# Mutating a nanobody against the regulator HpaR

The target is HpaR, the homoprotocatechuate degradation operon regulator from Burkholderiales: MSPNTSSLRRPERIDALLLFRLSKIVSLGGSIVTRLCEGGYGITRREWAVLAILVTQDRLSWTEVAQRAELDDARLSRAVSSLVAKGLAQKTSDPNRHVHLASTERGQDLYAEIFPFTQAIHTQLLENLDDTSVKALDHALSVVHAQAERLARESALPKADRRLGRGRSPTS

The starting binder is a 113-residue nanobody: QVQLVESGGGLVQPGRSLRLSCAASGYTFDRFTRAWYRQAPGKQRELVASINFFGTTKYADSVKGRFTISRDNGKNTVYLQMNSLKPEDTAVYYCNVANGRYWGQGTQVTVSS

This is the structural model for those sequences.
Amino acid sequence: MSPNTSSLRRPERIDALLLFRLSKIVSLGGSIVTRLCEGGYGITRREWAVLAILVTQDRLSWTEVAQRAELDDARLSRAVSSLVAKGLAQKTSDPNRHVHLASTERGQDLYAEIFPFTQAIHTQLLENLDDTSVKALDHALSVVHAQAERLARESALPKADRRLGRGRSPTS
Amino acid sequence: QVQLVESGGGLVQPGRSLRLSCAASGYTFDRFTRAWYRQAPGKQRELVASINFFGTTKYADSVKGRFTISRDNGKNTVYLQMNSLKPEDTAVYYCNVANGRYWGQGTQVTVSS
């Protein structure tokens, strides 16, 4: 029993860090959504995320979808190709060769079917919180999100270098 | 094009039964939630019963124990068995698929002496 580790302001172990605790919640919630999507509806959780973005937003560019879905281009390309093949999404181009992504009528049908299940999961996750706690959580999430955006934008840390750990020589 | 056609409505005396049917065409709805809604004059449309892909059913409190929703995916059809009908059940009954995406034209159910 650790009675003096209840404060979020003074985490003493990695599993008490806010980001670690949030990642565990996201992982557990994601596994439930994965079983729903793959077990019931023939799409992956990644495809579900992309579809939901397209249904809720009109005429998004490739870059906007990638950012909102938190996917690199390769993963987005595979998800979009799969959704297009399934008749759930479509690509369109304007005369300036900008690619727009949108859902189809079948994609909107599937979104309308799946989304209430995700709402039920959401409701159950909050079920043991009173209204005051829910309001406090909502506010705290907004504030922490804004701070995370500021820190990511203003960080002095170097960018990730995927070439670390390779013995590459400089070439001319 | 998706079409939903309700049948089985009519005029009946209190205490009697009716079975509504909703046949869908133009798309296969075996993985979609099928539902019955009703609307009495001057009132908002309300959910009566639903059945989702997994077979989970949901009923309005006012009809629990009296109404049963079922489906036959081989016929692309959903049913509402309505037992022990009351005057309060008088309404136009609508078939719905995909949580509000598709609606039938409705069938009148009237329960009166």

The site is helical. Target residues Leu36, Gly40, Tyr41 and Phe117 form a largely nonpolar patch, beside a charged stretch carrying Glu105, Arg106, Asp109 and Glu113. The nanobody reaches them with its three binding loops, CDR1 to CDR3. Numbering runs sequentially along each chain and follows no antibody scheme.

All structures and binding effects here come from computer prediction, with nothing measured in a laboratory. Each trial mutates the working design, meaning the best one so far.

## A98K

Does A98K damage binding? It does: predicted binding suffers badly. Binder Ala98, in CDR3, only grazes the target's Asp109, Ala112 and Glu113. Lysine looks a natural partner for those acids, yet the variant has no reliable pose, perhaps because a long side chain lacks room.

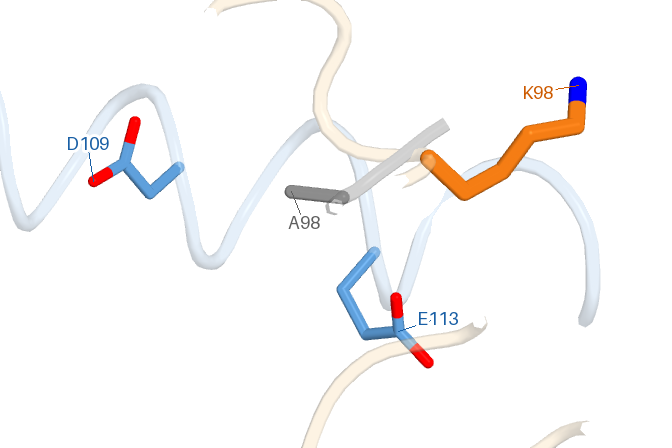
A98K laid onto the earlier pose, with the old side chain gray, the new one orange and target Asp109 and Glu113 blue. Here and below, any dashes link polar atoms that lie close in one sampled model; the text goes by what most predictions agree on, which may be fewer bonds.

## N99P

How does the N99P variant bind compared with the working design? Far more weakly, the model says. Asn99 in CDR3 hydrogen-bonds to target Glu113 and the backbone of Ala112. Proline cannot donate such bonds and restricts the loop, either of which could explain why no convincing complex emerges.

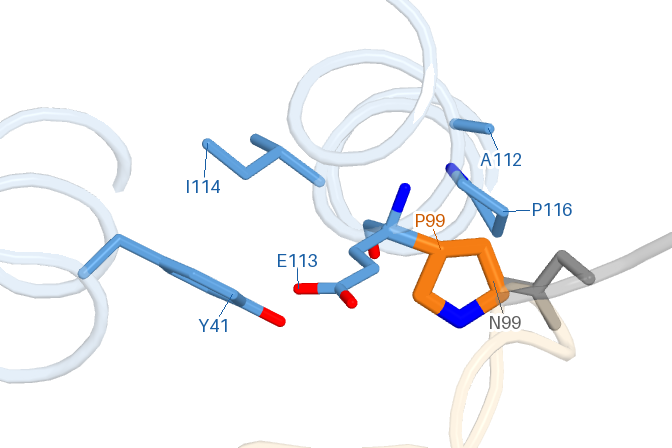
N99P with target Tyr41, Ala112, Glu113, Ile114 and Pro116.

## F32Y and F54G

Would you expect F32Y with F54G to help? No, the pair is predicted to hinder binding severely. Phe32 in CDR1 rests against target Asp109, Leu110 and Glu113, while Phe54 in CDR2 covers the nonpolar patch. One gains a hydroxyl, the other loses its side chain, and the pose becomes uncertain. This trial cannot apportion the blame.

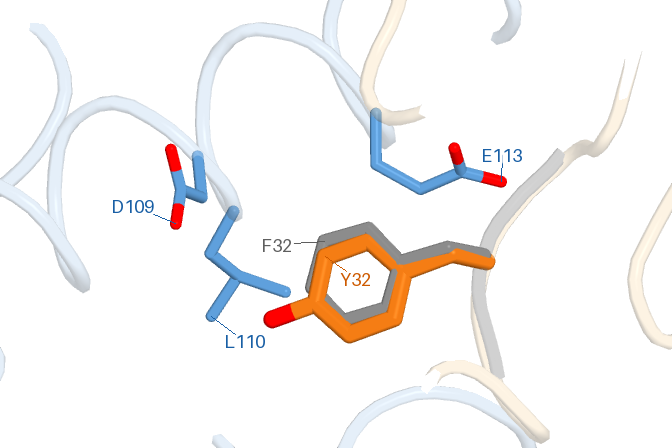
F32Y laid onto the earlier pose, beside target Asp109, Leu110 and Glu113.

## F54S

Does binding rise after F54S? No, computed binding falls steeply, leaving no dependable pose. The binder's Phe54 ring lies against target Leu36, Gly40, Tyr41 and Phe117, and serine is probably too small and polar to cover that surface.

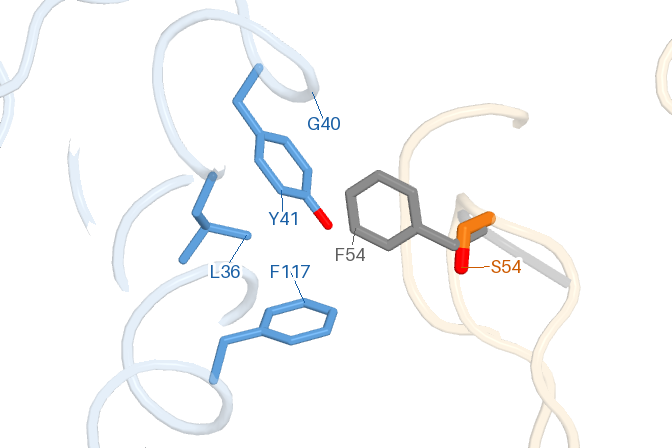
F54S laid onto the earlier pose, with target Leu36, Gly40, Tyr41 and Phe117.

## Y27S

Does Y27S harm binding? It doesn't: predicted binding improves, and this becomes the working design. Tyr27 in CDR1 leans on target Arg106, whereas serine hydrogen-bonds to it. Arg106 also gains a bond to the binder's Thr28 backbone and contact with Phe32, suggesting that the smaller residue lets the loop settle closer. In exchange, binder Tyr102 loses its bond to Arg106, and binder Phe53 leaves target Tyr41.

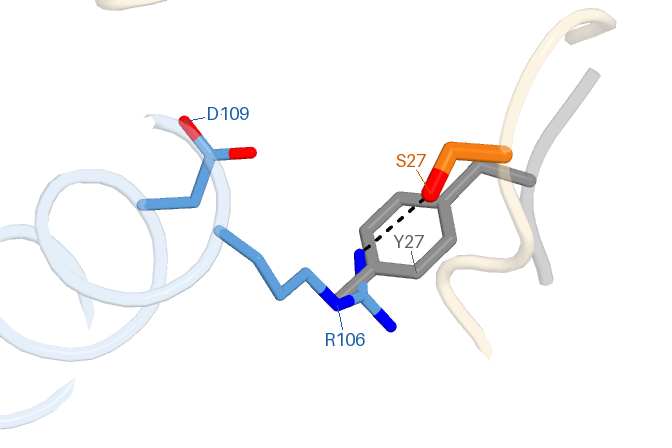
Y27S beside target Arg106 and Asp109.

## T28Q

How does T28Q compare with the new working design? It is predicted to bind more weakly. Binder Thr28 bonds to target Arg106 through its backbone, but glutamine hardly reaches that residue, and binder Ser27 and Phe32 lose hold of it too. The loop seems to shift, and new contacts from binder Arg31 to target Gly39, Gly40 and Tyr41 apparently do not compensate.

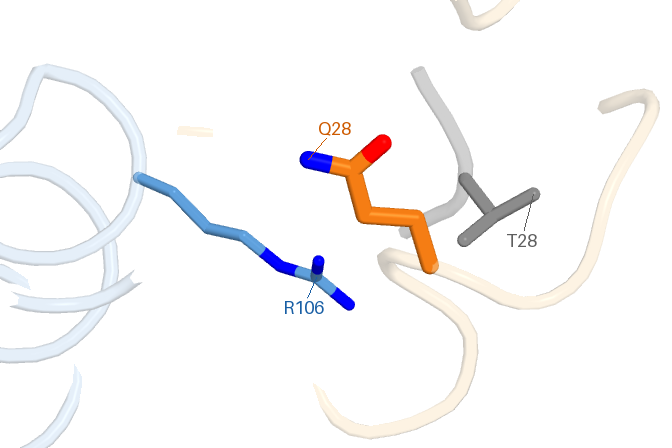
T28Q beside target Arg106.

## S27L and T33K

Should S27L with T33K help the binder engage? No, modelled engagement is much poorer, with no settled pose. In CDR1, leucine cannot reproduce Ser27's hydrogen bond to target Arg106. Binder Thr33 holds target Glu113 through both backbone and side chain, a close fit that lysine may spoil despite its favorable charge. Either mutation could be responsible.

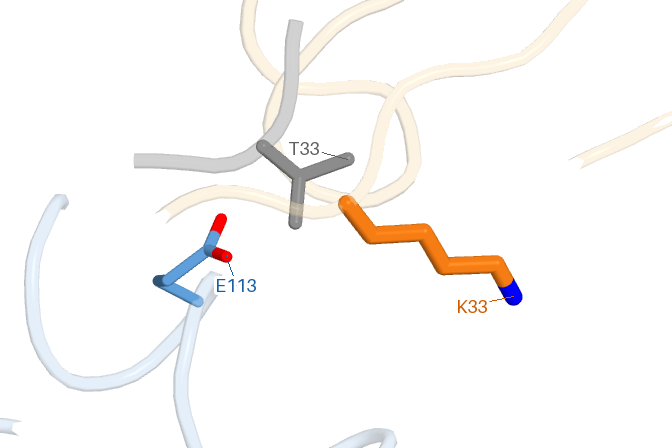
T33K beside target Glu113.

## Y102R

Does binding increase with Y102R? Yes, it rises in the prediction, and the mutation joins Y27S in the working design. Tyr102 in CDR3 touches and hydrogen-bonds to target Asp109. Arginine keeps the contact and forms a salt bridge, which plausibly suits this acidic stretch better. Nearby, binder Ala98 now meets Asp109, and binder Arg101 bonds to target Gln108.

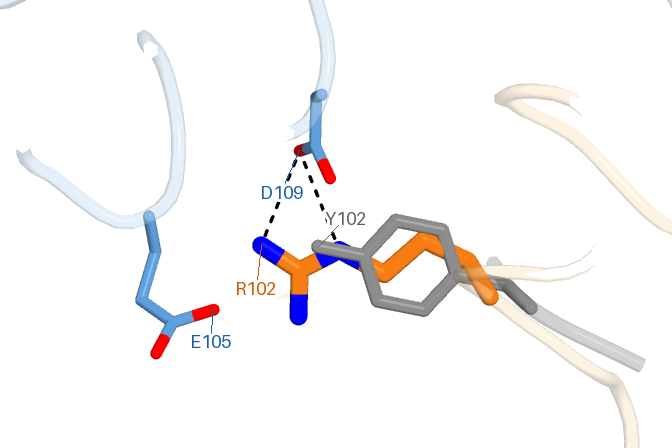
Y102R with target Glu105 and Asp109.

## R31L

Does R31L hurt binding? It does: predicted binding drops sharply, and the binder cannot be placed with confidence. Arg31 in CDR1 lies against target Gly40 and Tyr41 and hydrogen-bonds to the Gly40 backbone. Leucine's side chain has no donor, so losing that anchor is a likely cause.

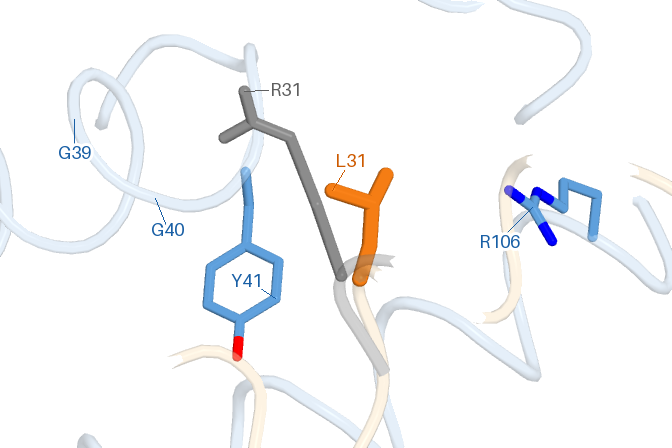
R31L laid onto the earlier pose, with target Gly39, Gly40, Tyr41 and Arg106.

## F32I and R102K

How well does a variant with F32I and R102K bind? Much more weakly than the working design, by prediction, and without a clear pose. Binder Phe32 now spans target Arg106, Asp109, Leu110 and Glu113, which branched isoleucine may fail to do. Lysine keeps binder Arg102's charge but may pair differently with Asp109. The two effects are not separated.

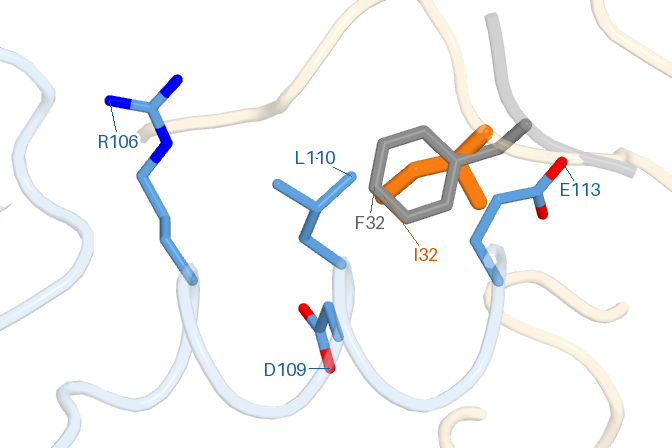
F32I among target Arg106, Asp109, Leu110 and Glu113.

## F32L

Would F32L help on its own? No, it is expected to hinder binding. Leucine still touches target Asp109 and Glu113 but gives up Arg106 and Leu110, and binder Ser27 and Thr28 lose their bonds to Arg106. Being nonpolar seems insufficient here without the ring's breadth.

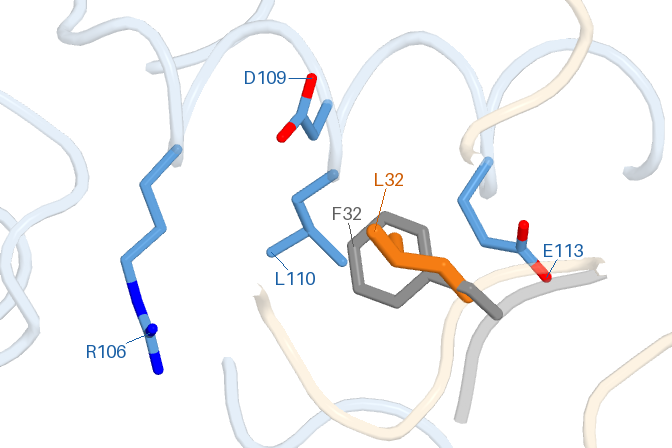
F32L among target Arg106, Asp109, Leu110 and Glu113.

## F32Y and R102Y

Does binding rise after F32Y with R102Y? No, it falls a long way in the model, which finds no trustworthy pose. The reversion removes binder Arg102's salt bridge to target Asp109, while the new hydroxyl at binder position 32 may fit poorly near target Leu110. F32Y has not been tested alone, so its share is unknown.

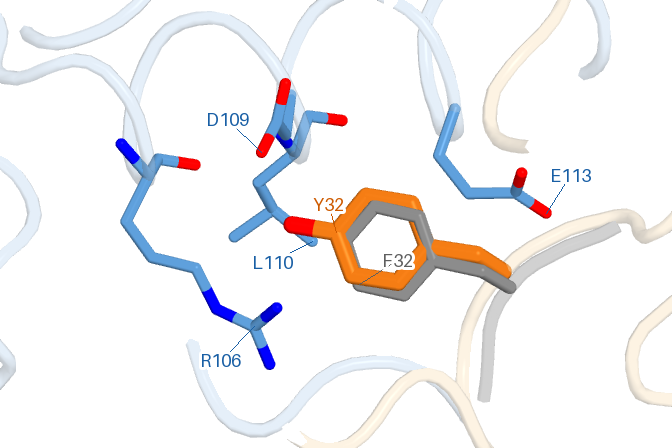
F32Y laid onto the earlier pose, with target Arg106, Asp109, Leu110 and Glu113.

## F53I and F54W

Do F53I and F54W together damage binding? They don't: computed binding improves, and both enter the working design. In CDR2, Phe53 touches only target Gly40, whereas isoleucine also reaches Tyr41. Tryptophan keeps Phe54's contacts with target Leu36 and Phe117 but leaves Gly40. The pair may divide the nonpolar patch more effectively, although binder Arg31 and Asn52 lose some packing. Neither mutation can take sole credit.

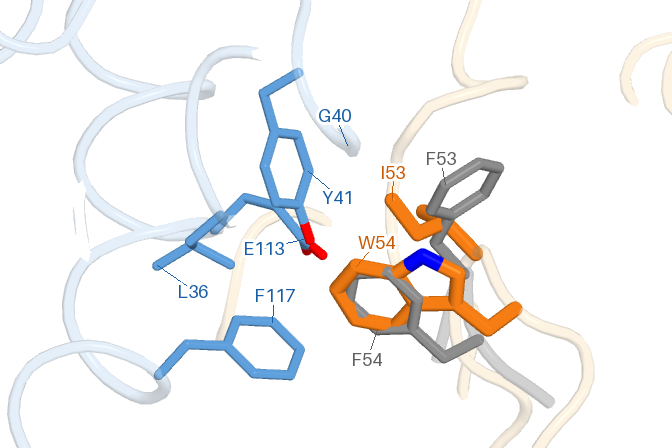
F53I and F54W with target Leu36, Gly40, Tyr41, Glu113 and Phe117.

## R102Y

How does R102Y alone compare with this working design? Its predicted binding is far weaker. Binder Arg102 by now forms salt bridges with both target Glu105 and Asp109, which neutral tyrosine cannot do. Earlier designs hold a pose with Tyr102 and this one does not, so the charge may matter more in the changed setting.

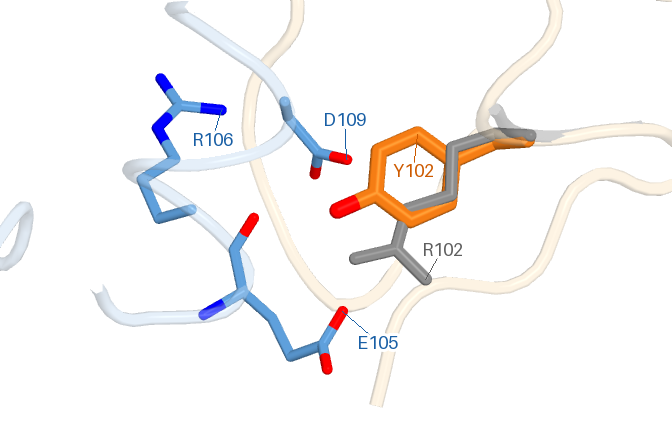
R102Y laid onto the earlier pose, with target Glu105, Arg106 and Asp109.

## A98N

Might A98N help the binder engage? No, the prediction is a major setback, with no firm pose. Binder Ala98 sits against target Asp109. Asparagine could offer a hydrogen bond, but like lysine it is larger and more polar than alanine, which again points to limited space.

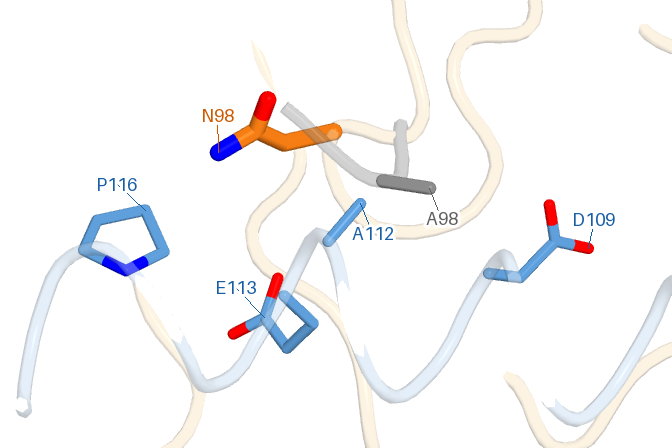
A98N laid onto the earlier pose, with target Asp109, Ala112, Glu113 and Pro116.

## R31L and R102K

Does binding go up with R31L and R102K? No, modelled binding falls heavily and the pose is unresolved. Leucine removes binder Arg31's bond to the target Gly40 backbone, and lysine replaces the arginine that bridges target Glu105 and Asp109. R31L alone is already very costly in an earlier design, so this says little about lysine.

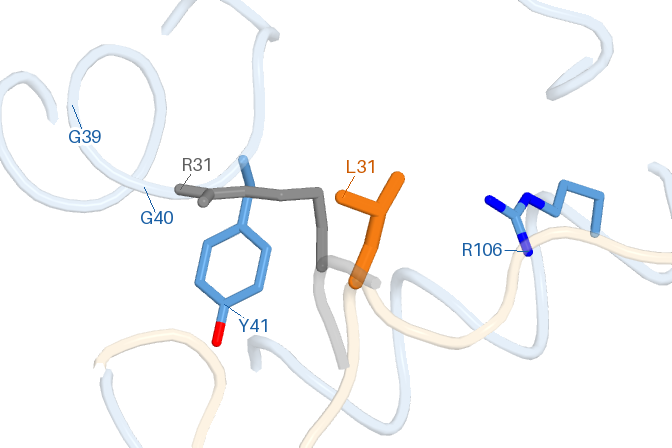
R31L laid onto the earlier pose, near target Gly39, Gly40, Tyr41 and Arg106.

## F29G

Does F29G impair binding? It does: predicted binding suffers greatly. Phe29 in CDR1 only brushes target Arg106 and Asp109, and glycine makes no lasting contact. Yet binder Ser27, Thr28 and Phe32 all lose Arg106, suggesting that the ring supports the loop's shape.

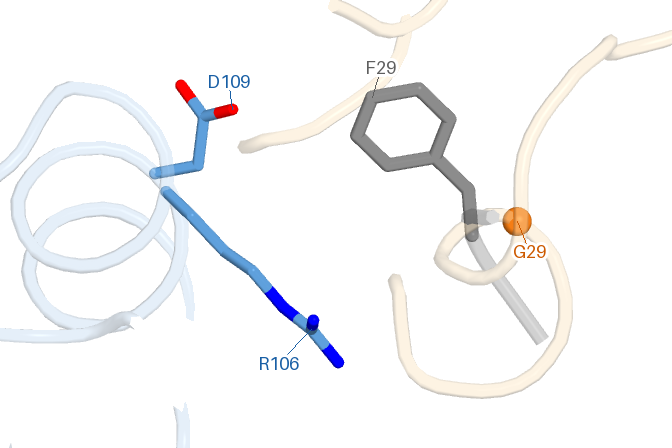
F29G near target Arg106 and Asp109.

## What HpaR wants from a binder

The best design carries Y27S, F53I, F54W and Y102R. It has a confidently modelled interface and is predicted to bind far better than the starting nanobody.

Its sequence is: QVQLVESGGGLVQPGRSLRLSCAASGSTFDRFTRAWYRQAPGKQRELVASINIWGTTKYADSVKGRFTISRDNGKNTVYLQMNSLKPEDTAVYYCNVANGRRWGQGTQVTVSS

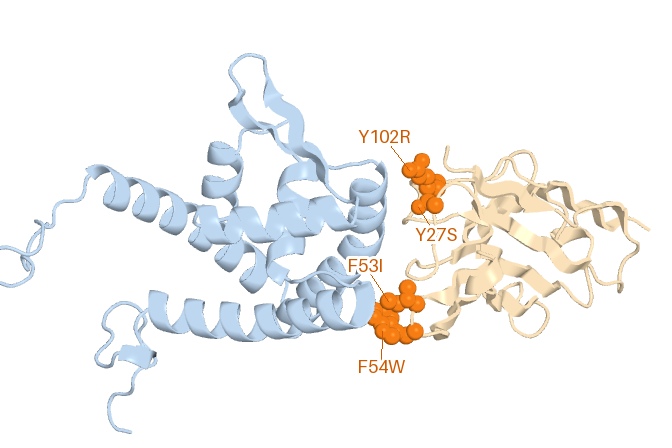
The whole final complex, with HpaR pale blue, the binder pale orange and the mutated side chains as orange spheres.

Along the charged stretch, the predictions favor binder Arg101 and Arg102 facing target Glu105 and Asp109, with binder Thr33 bonded to target Glu113. Around target Arg106, they favor a CDR1 with small, polar Ser27, a backbone bond from Thr28 and the broad ring of Phe32, apparently supported by Phe29.

At the nonpolar patch, they favor binder Ile53 paired with a large aromatic at position 54, and binder Arg31 donating a hydrogen bond to the target's Gly40 backbone.

In the binder, they argue against enlarging Ala98, putting proline at 99, shrinking Phe29 or Phe32, making position 54 small, or removing the charge at 31 or 102. Even a residue that scarcely meets HpaR can be costly to replace.